The target is a polysaccharide deacetylase family protein from Streptosporangium.

Target sequence: MVFLTIDDGWEQDPGFLAQVRDRRISIAAFVTRDAVEARGATDPTAQGGRFLGAGKWGYIRDLRGAGATIENHTLTHPNLPALGYERQKAEICGTSKLIRRHTGSAPTLFRPPFGNHNTLTRKAAKACGIDALLLWTATVQPGGKIAYQVPDKKLRPGDVLLLHFRPGLSRDFRILVNKIKRRGFEIGNLDAYLKAATR

Starting minibinder: EVATIPRLDNGDLILTPGIPVVLPAALSDPDATRTLDPDNILTFEIRFRDEFGRRVRQRATFRVLDDGRLVYLELQNDFLPD

Predicted starting complex, target first:
């Protein structure tokens, strides 16, 4: 069993949404306010194209309705260890409040920008109602190619794959899901797995 | 205070002050560089390329307690030059 996760929210691709819905794929979306609302779209880190901010929170609600979970990735995607506790808390709690307001449910999972975090980050996340911090074990490149952090280029049980909302997402996602299933893996529900693992 | 917790097959959860963390590959890679400095700070390091092709150095740091237990301090990903 492997887990799919996707960060930010810039490219709000309708083909990706349709695949999540039609193929009933479990995926956790760790969103930032700025990506979902297309703030700072001229920033070089903005990964959007044709569907940049096309539905904003409406797209996020549709994605949740399709079976995705909506999780926290801060407001502005800052390097959190460079910030004091109160600023880290504002970034994390602010996004949880927006997610609850726009989707009806508060997130329980958090992914720190760049993966960077410290003791203050964990304290702030806890204060904001977060149950776990999520990193990743592999990334997904254009063309649905899996890039591993370690030299062994093989899917393993428990892998957490990281995608981003960027141009070509629909095609890349289809290729990726087909590859995972062809290799004999199922795609699991990350939130349910972590709740069972922490009991 | 650091407890071993149930894990994902390829990633671990560590109970720390605050909340559990699903750990980076640096902690499970047998080839990760490990450094223990005189102040009892243990560092695990790996290098990889991210999905944008950038070279990344990931470092996970711990304080080593007198009884040998580890307290997880922080994770840092830094970009390396080409």
């Amino acid at each position: 069993m492997v887990f799919l996760t996707i960060d930010d929210g810039w490219e709000q691709d309708p083909g990706f949404l349709a695949q999540v819905r039609d193929r009933r794929i479990s995926i956790a979306a760790f969103v930032t306010r700025d990506a979902v609302e297309a703030r700072g779209a001229t920033d070089p880190t903005a990964q959007g194209g044709r569907f940049l901010g096309a539905g904003k929170w409406g797209y996020i609600r549709d994605l949740r309705g399709a079976g995705a979970t909506i999780e926290n990735h801060t407001l502005t995607h800052p390097n959190l260890p460079a910030l004091g506790y109160e600023r880290q808390k504002a970034e994390i709690c602010g996004t949880s409040k927006l997610i609850r307001r726009h989707t009806g449910s508060a997130p329980t999972l958090f992914r720190p920008p760049f993966g960077n975090h410290n003791t203050l980050t964990r304290k702030a996340a806890k204060a904001c109602g977060i149950d776990a911090l999520l990193l990743w074990t592999a990334t997904v490149q254009p063309g649905g190619k899996i890039a591993y952090q370690v030299p062994d280029k093989k899917l393993r049980p428990g892998d957490v794959l990281l995608l981003h909302f960027r141009p070509g997402l629909s095609r890349d996602f289809r290729i990726l899901v087909n590859k995972i299933k062809r290799r004999g893996f199922e795609i699991g529900n990350l939130d349910a797995y972590l709740k069972a693992a922490t009991r | 205070e650091v407890a071993t917790i149930p894990r994902l097959d390829n990633g671990d959860l560590i109970l720390t002050p605050g909340i559990p963390v699903v750990l980076p590959a640096a902690l499970s890679d047998p080839d990760a560089t490990r450094t223990l400095d005189p102040d009892n700070i243990l560092t695990f390091e790996i290098r990889f390329r991210d999905e944008f092709g950038r070279r990344v150095r990931q470092r996970a740091t711990f304080r080593v307690l007198d009884d040998g237990r580890l307290v997880y301090l922080e994770l840092q990903n830094d970009f390396l030059p080409d």

All structures and binding effects described here were predicted by computation, not measured.

The first mutant changed the binder by p.Leu23Val, p.Glu51Leu, p.Leu75Gln and p.Asn77Ile, and it ranked far worse than the starting design, which remained the parent sequence. No reliable pose emerged. Glu51 had formed a salt bridge with target Arg166 and a hydrogen bond with His164, neither possible for a leucine side chain. Leu75 had rested on target Gly115, His117 and Leu135, a patch probably less suited to polar glutamine.

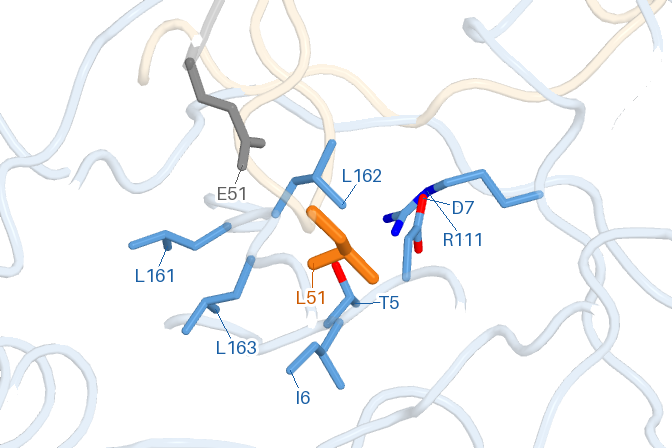
The p.Glu51Leu site, overlaid on the earlier pose near target Asp7, Arg111 and Leu162, with the old side chain gray, the new one orange and target residues blue. In every panel, a dashed line is a polar contact in that particular model; some don't hold up in repeat predictions, and the text doesn't count them.

With p.Pro24Ala, p.Ala25Gly, p.Asp29Ser and p.Leu73Glu, the binder underperformed in silico and could not be placed with confidence. Pro24, Ala25 and Asp29 had touched target Leu135, Gln149 and Val150, respectively, while Leu73 had made backbone hydrogen bonds to target Thr119 and Arg122. Smaller, more flexible residues may have loosened the binder strand ending around Pro24.

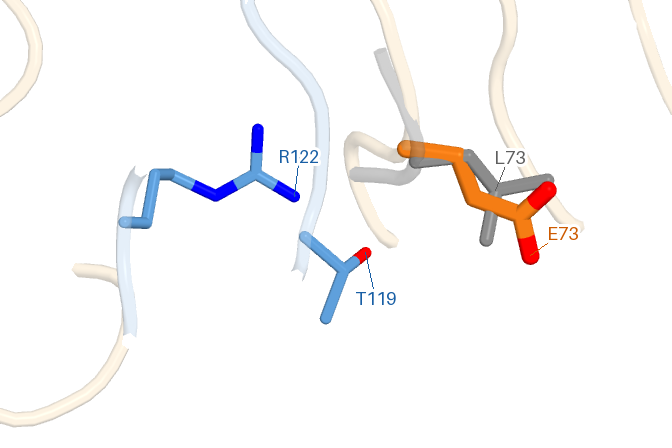
The p.Leu73Glu site with target Thr119 and Arg122.

The combination of p.Pro17Asp, p.Tyr72Phe and p.Leu75Phe ranked better and became the parent sequence. Phe72 gave up tyrosine's hydrogen bond to target His117 but still lay against that residue and Arg122. Phe75 kept leucine's contacts, perhaps covering the patch more fully, and Asp17 grazed target Lys126. Binder Val22 also gained a backbone hydrogen bond to target Leu135. No single mutation could be credited.

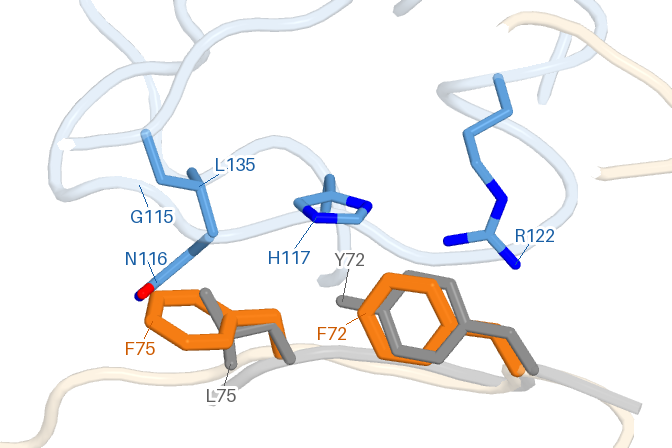
The p.Leu75Phe and p.Tyr72Phe sites with target Gly115, His117, Arg122 and Leu135.

Adding p.Gly11Lys, p.Phe52Asn and p.Gln76Arg left the ranking about the same, and the parent sequence stayed. Lys11 formed a salt bridge with target Asp159 but sat near the like-charged Arg156, while binder Asn10 lost its hydrogen bonds to target Pro157. Asn52 no longer leaned on target His164, and Arg76 only brushed Asn116. Gains and losses may have cancelled.

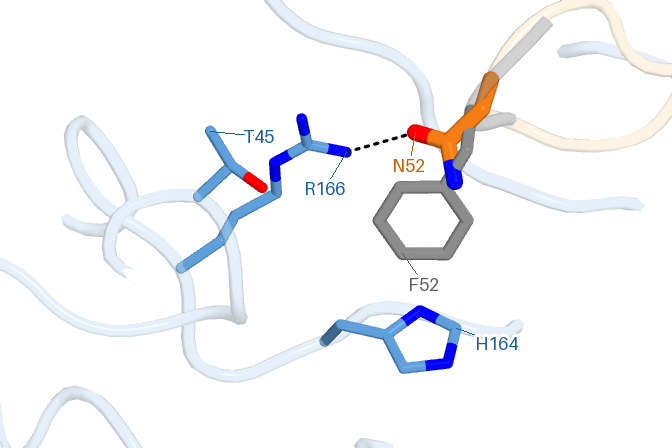
The p.Phe52Asn site with target Thr45, His164 and Arg166.

A mutant carrying p.Pro24Gly, p.Arg47Lys, p.Gln58Leu and p.Phe75Tyr ranked far worse. Gly24 scarcely reached target Leu135, which proline had covered. Target Gln149 lost its light contacts with binder positions 47 and 58, along with packing from Ile46 and Phe48. Tyr75 kept phenylalanine's contacts, so the damage may have lain mainly around Leu135 and Gln149, though a cost from the added hydroxyl could not be excluded.

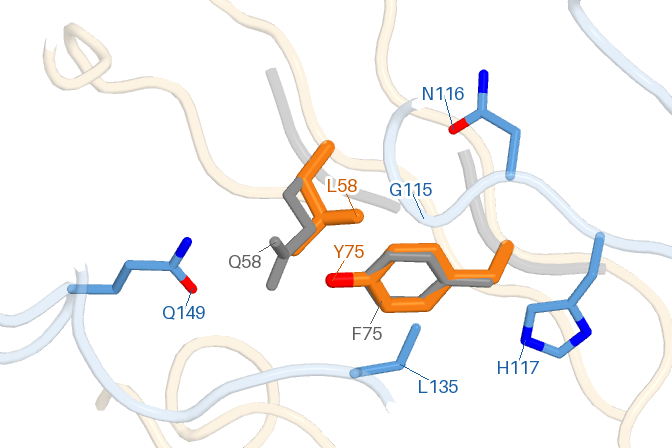
The p.Phe75Tyr and p.Gln58Leu sites with target Gly115, His117, Leu135 and Gln149.

Pairing p.Gly11Lys with p.Leu15Thr gave a binder that ranked worse. Neither position held a steady target contact before or after. Binder Asn10 again let go of target Arg156 and Pro157, this time with no compensation from Lys11, although Asp17 gained a salt bridge to target Arg122. Threonine may also have supported the binder's fold less well than leucine.

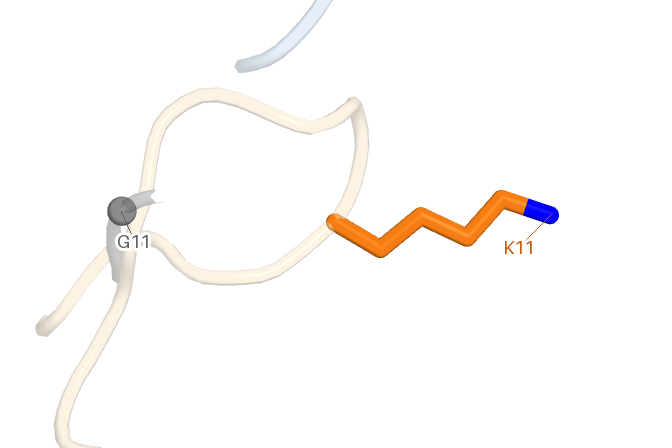
The p.Gly11Lys site, with the old binder overlaid on the new pose and no target residue close enough to draw.

Next came p.Asn10His, p.Pro24Glu, p.Glu51Asp and p.Gln76Tyr, which together underperformed by a wide margin in silico. The pose was too uncertain to read. Asn10 had hydrogen-bonded to target Pro157 and Asp159, and Gln76 had touched Asn116. Glu24 would bring a charge to the hydrophobic target Leu135, while Asp51 might be too short to reach Arg166 as glutamate had.

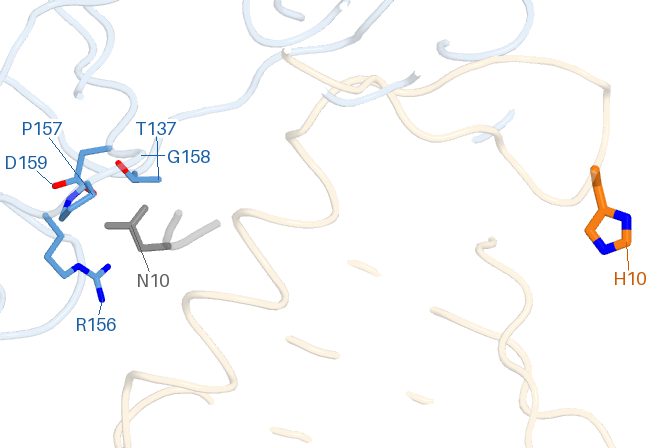
The p.Asn10His site, overlaid on the earlier pose, with target Arg156, Pro157, Gly158 and Asp159.

The mutant with p.Ile19Arg and p.Arg54Tyr ranked far worse, with no dependable pose. Ile19 had nestled among target Lys126, Ile130, Asp131, Ala132 and Leu133, whereas Arg54 had only skimmed Thr45. Position 19 was therefore the likelier cause, since arginine would put a long, positive side chain into a partly hydrophobic site beside a lysine.

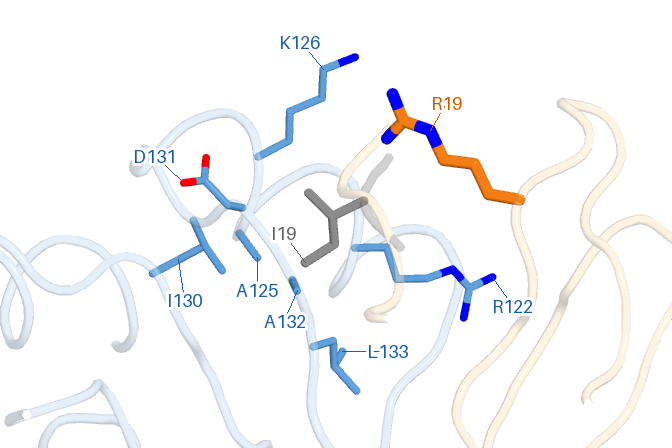
The p.Ile19Arg site, overlaid on the earlier pose, with target Arg122, Lys126, Ile130 and Leu133.

Combining p.Glu1Asp, p.Gly11Lys, p.Pro20Thr and p.Gln76Arg produced a mutant that ranked far better and took over as the parent sequence. Thr20 kept proline's backbone hydrogen bond to target Leu133 and added one to Asp131. Proline has no backbone NH, so replacing it plausibly let the binder strand pair further along the target. Lys11 now lay across target Thr137, Val160 and Tyr193, hydrogen-bonding to Tyr193 and the Gly158 backbone. Asp1 made no steady contact, and Arg76 only faint ones.

The lysine and arginine had appeared together earlier without benefit, which pointed toward Thr20. That earlier mutant had also carried Asn52 and lacked Asp1, however, so the comparison was not clean.

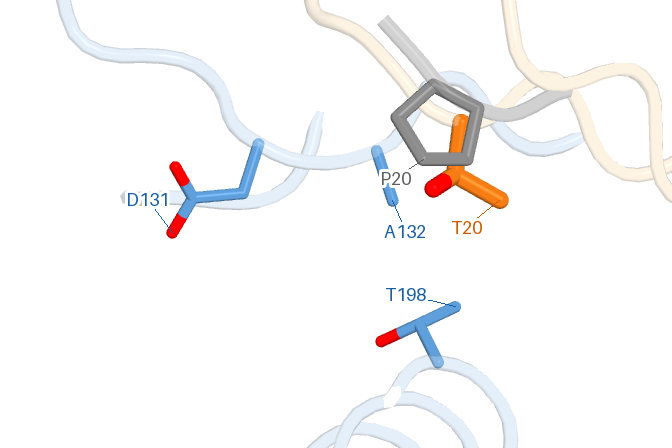
The p.Pro20Thr site with target Asp131, Ala132 and Thr198.

Introducing p.Ile19Lys, p.Phe48His and p.Phe52Trp made the binder rank far worse. The pose shifted, and Lys19 held none of isoleucine's contacts with target Arg122, Ile130, Asp131 and Ala132. His48 only grazed target Gln149, where phenylalanine had packed, and Trp52 lay against His164 and Arg166. Binder Leu8 and Asp9 lost contacts with target Ala197 and Tyr193, respectively. As with arginine, a positive charge seemed ill suited to position 19.

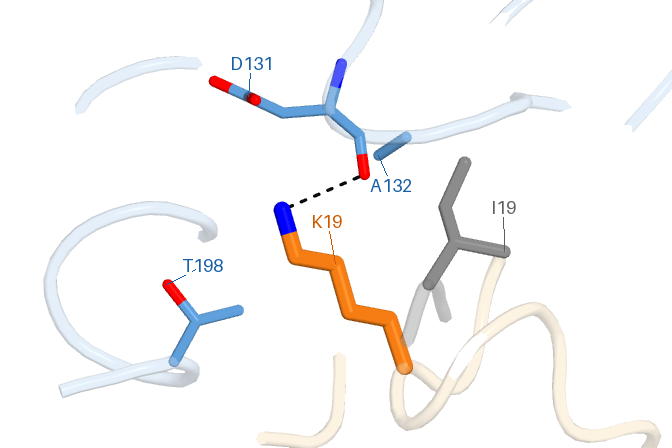
The p.Ile19Lys site, with the old binder overlaid on the new pose, near target Asp131, Ala132 and Thr198.

The pair p.Pro6Glu and p.Leu65Asp outperformed the parent sequence in silico and replaced it. Neither original residue had held a steady target contact. Afterward Glu6 just reached target Ala197, and Asp65 still stayed clear. The contacts did not explain the gain.

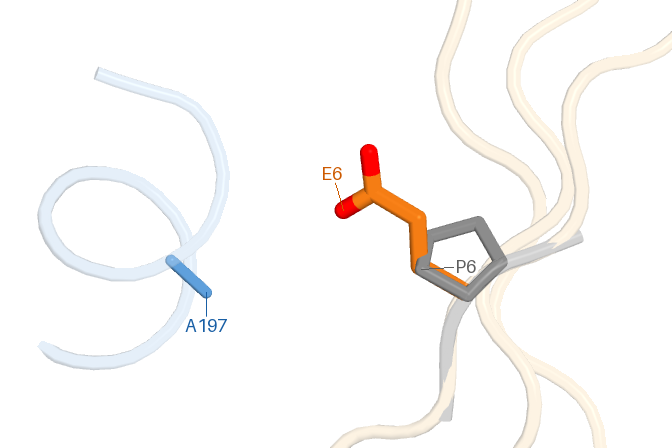
The p.Pro6Glu site with target Ala197.

With p.Pro24Gln and p.Phe48His, the binder ranked far worse and had no trustworthy pose. Pro24 had sat on target Leu135 and Thr137, and Phe48 on Gln149. Both replacements were more polar and may have fitted these surfaces poorly. Each position had now been altered repeatedly in lower-ranking mutants, though never alone.

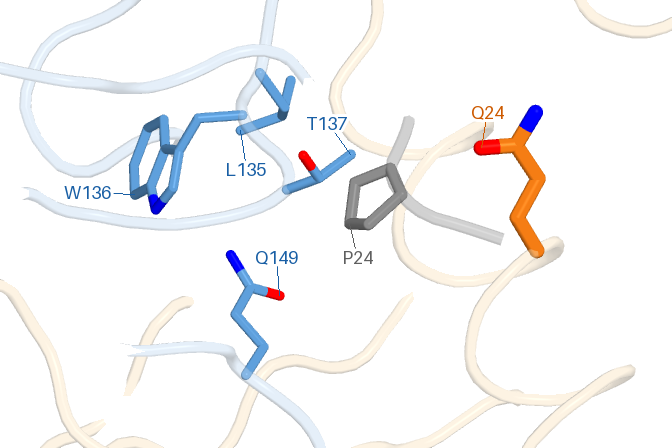
The p.Pro24Gln site, overlaid on the earlier pose, with target Leu135, Trp136, Thr137 and Gln149.

A mutant bearing p.Glu74Leu and p.Phe75Val ranked about level with the parent sequence and was not carried forward. Val75 kept the backbone hydrogen bond and packing with target His117 but no longer reached Leu135. Leu74 retained glutamate's contact with target Asn118 and added Pro81, possibly offsetting that loss. An aromatic ring at position 75 thus appeared dispensable, at least in this combination.

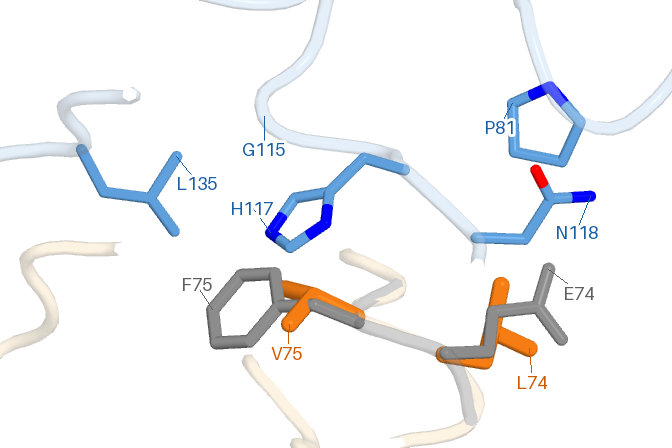
The p.Phe75Val and p.Glu74Leu sites with target Pro81, His117, Asn118 and Leu135.

Together, p.Lys11Arg, p.Asp17Met and p.Phe75Asp ranked far worse and yielded no convincing pose. Methionine could not keep Asp17's salt bridge to target Arg122, and aspartate would place a charge where Phe75 had covered target His117 and Leu135. Arginine preserved Lys11's charge but may not have fitted its site by target Val160 and Tyr193.

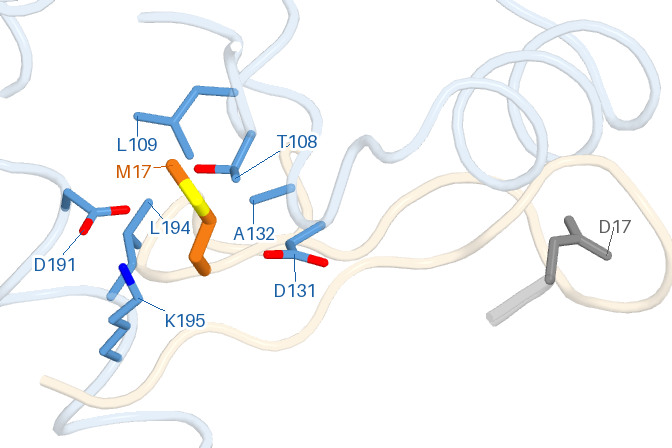
The p.Asp17Met site, overlaid on the earlier pose, near target Asp131, Ala132, Leu194 and Lys195.

The set p.Asp17Pro, p.Ile19Ser, p.Phe72Tyr and p.Asp78Glu underperformed badly in silico. Pro17 lost the salt bridge to target Arg122, and little Ser19 barely met Asp131, giving up isoleucine's packing on Arg122 and Ile130. Tyr72 regained its hydrogen bond to target His117, which did not rescue the mutant. Position 78 had no steady contact either way. The losses around target Arg122 seemed the likeliest explanation.

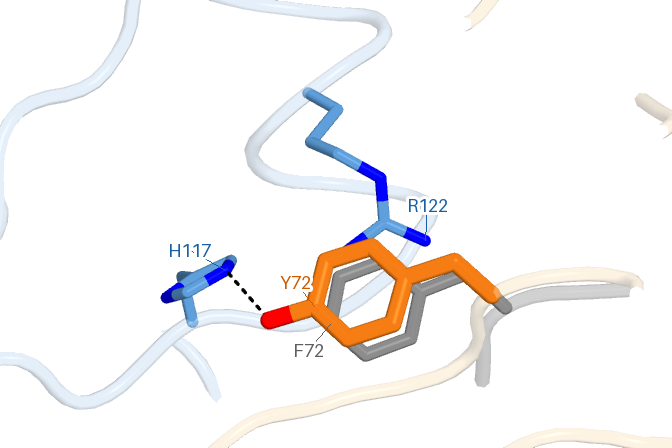
The p.Phe72Tyr site with target His117 and Arg122.

The best design overall carried p.Glu1Asp, p.Pro6Glu, p.Gly11Lys, p.Pro17Asp, p.Pro20Thr, p.Leu65Asp, p.Tyr72Phe, p.Leu75Phe and p.Gln76Arg. It ranked far better than the start, with a confidently predicted interface.

Final sequence: DVATIERLDNKDLILTDGITVVLPAALSDPDATRTLDPDNILTFEIRFRDEFGRRVRQRATFRVDDDGRLVFLEFRNDFLPD

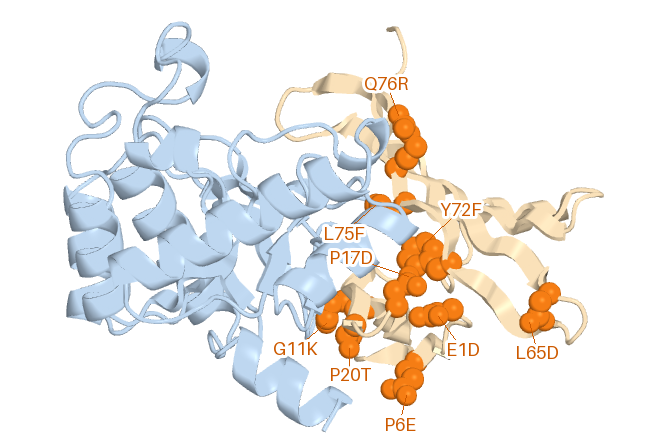
The whole final complex, with the target pale blue, the binder pale orange and side chains that differ from the start as orange spheres.

Although no mutation was tested alone, the predictions favored a binder anchored by backbone hydrogen bonds along two strands. Binder positions 20 and 22 paired with target Asp131, Leu133 and Leu135, with a free backbone NH apparently useful at 20. Binder positions 72, 73, 75 and 77 followed the target from Phe114 to Arg122.

Around those strands, the favored binder side chains were hydrophobic: Ile19 by target Ile130, Pro24 on Leu135, Phe48 on Gln149, and Phe72 and Phe75 on His117, with valine tolerated at 75 alongside Leu74. Charges were favored where they had partners, with binder Asp17 at target Arg122 and Glu51 at Arg166. Binder Lys11 accompanied a gain only when it settled against target Val160 and Tyr193. The predictions argued against charged or small polar residues at binder position 19, replacing Pro24 or Glu51, histidine at 48, and polar groups at 75.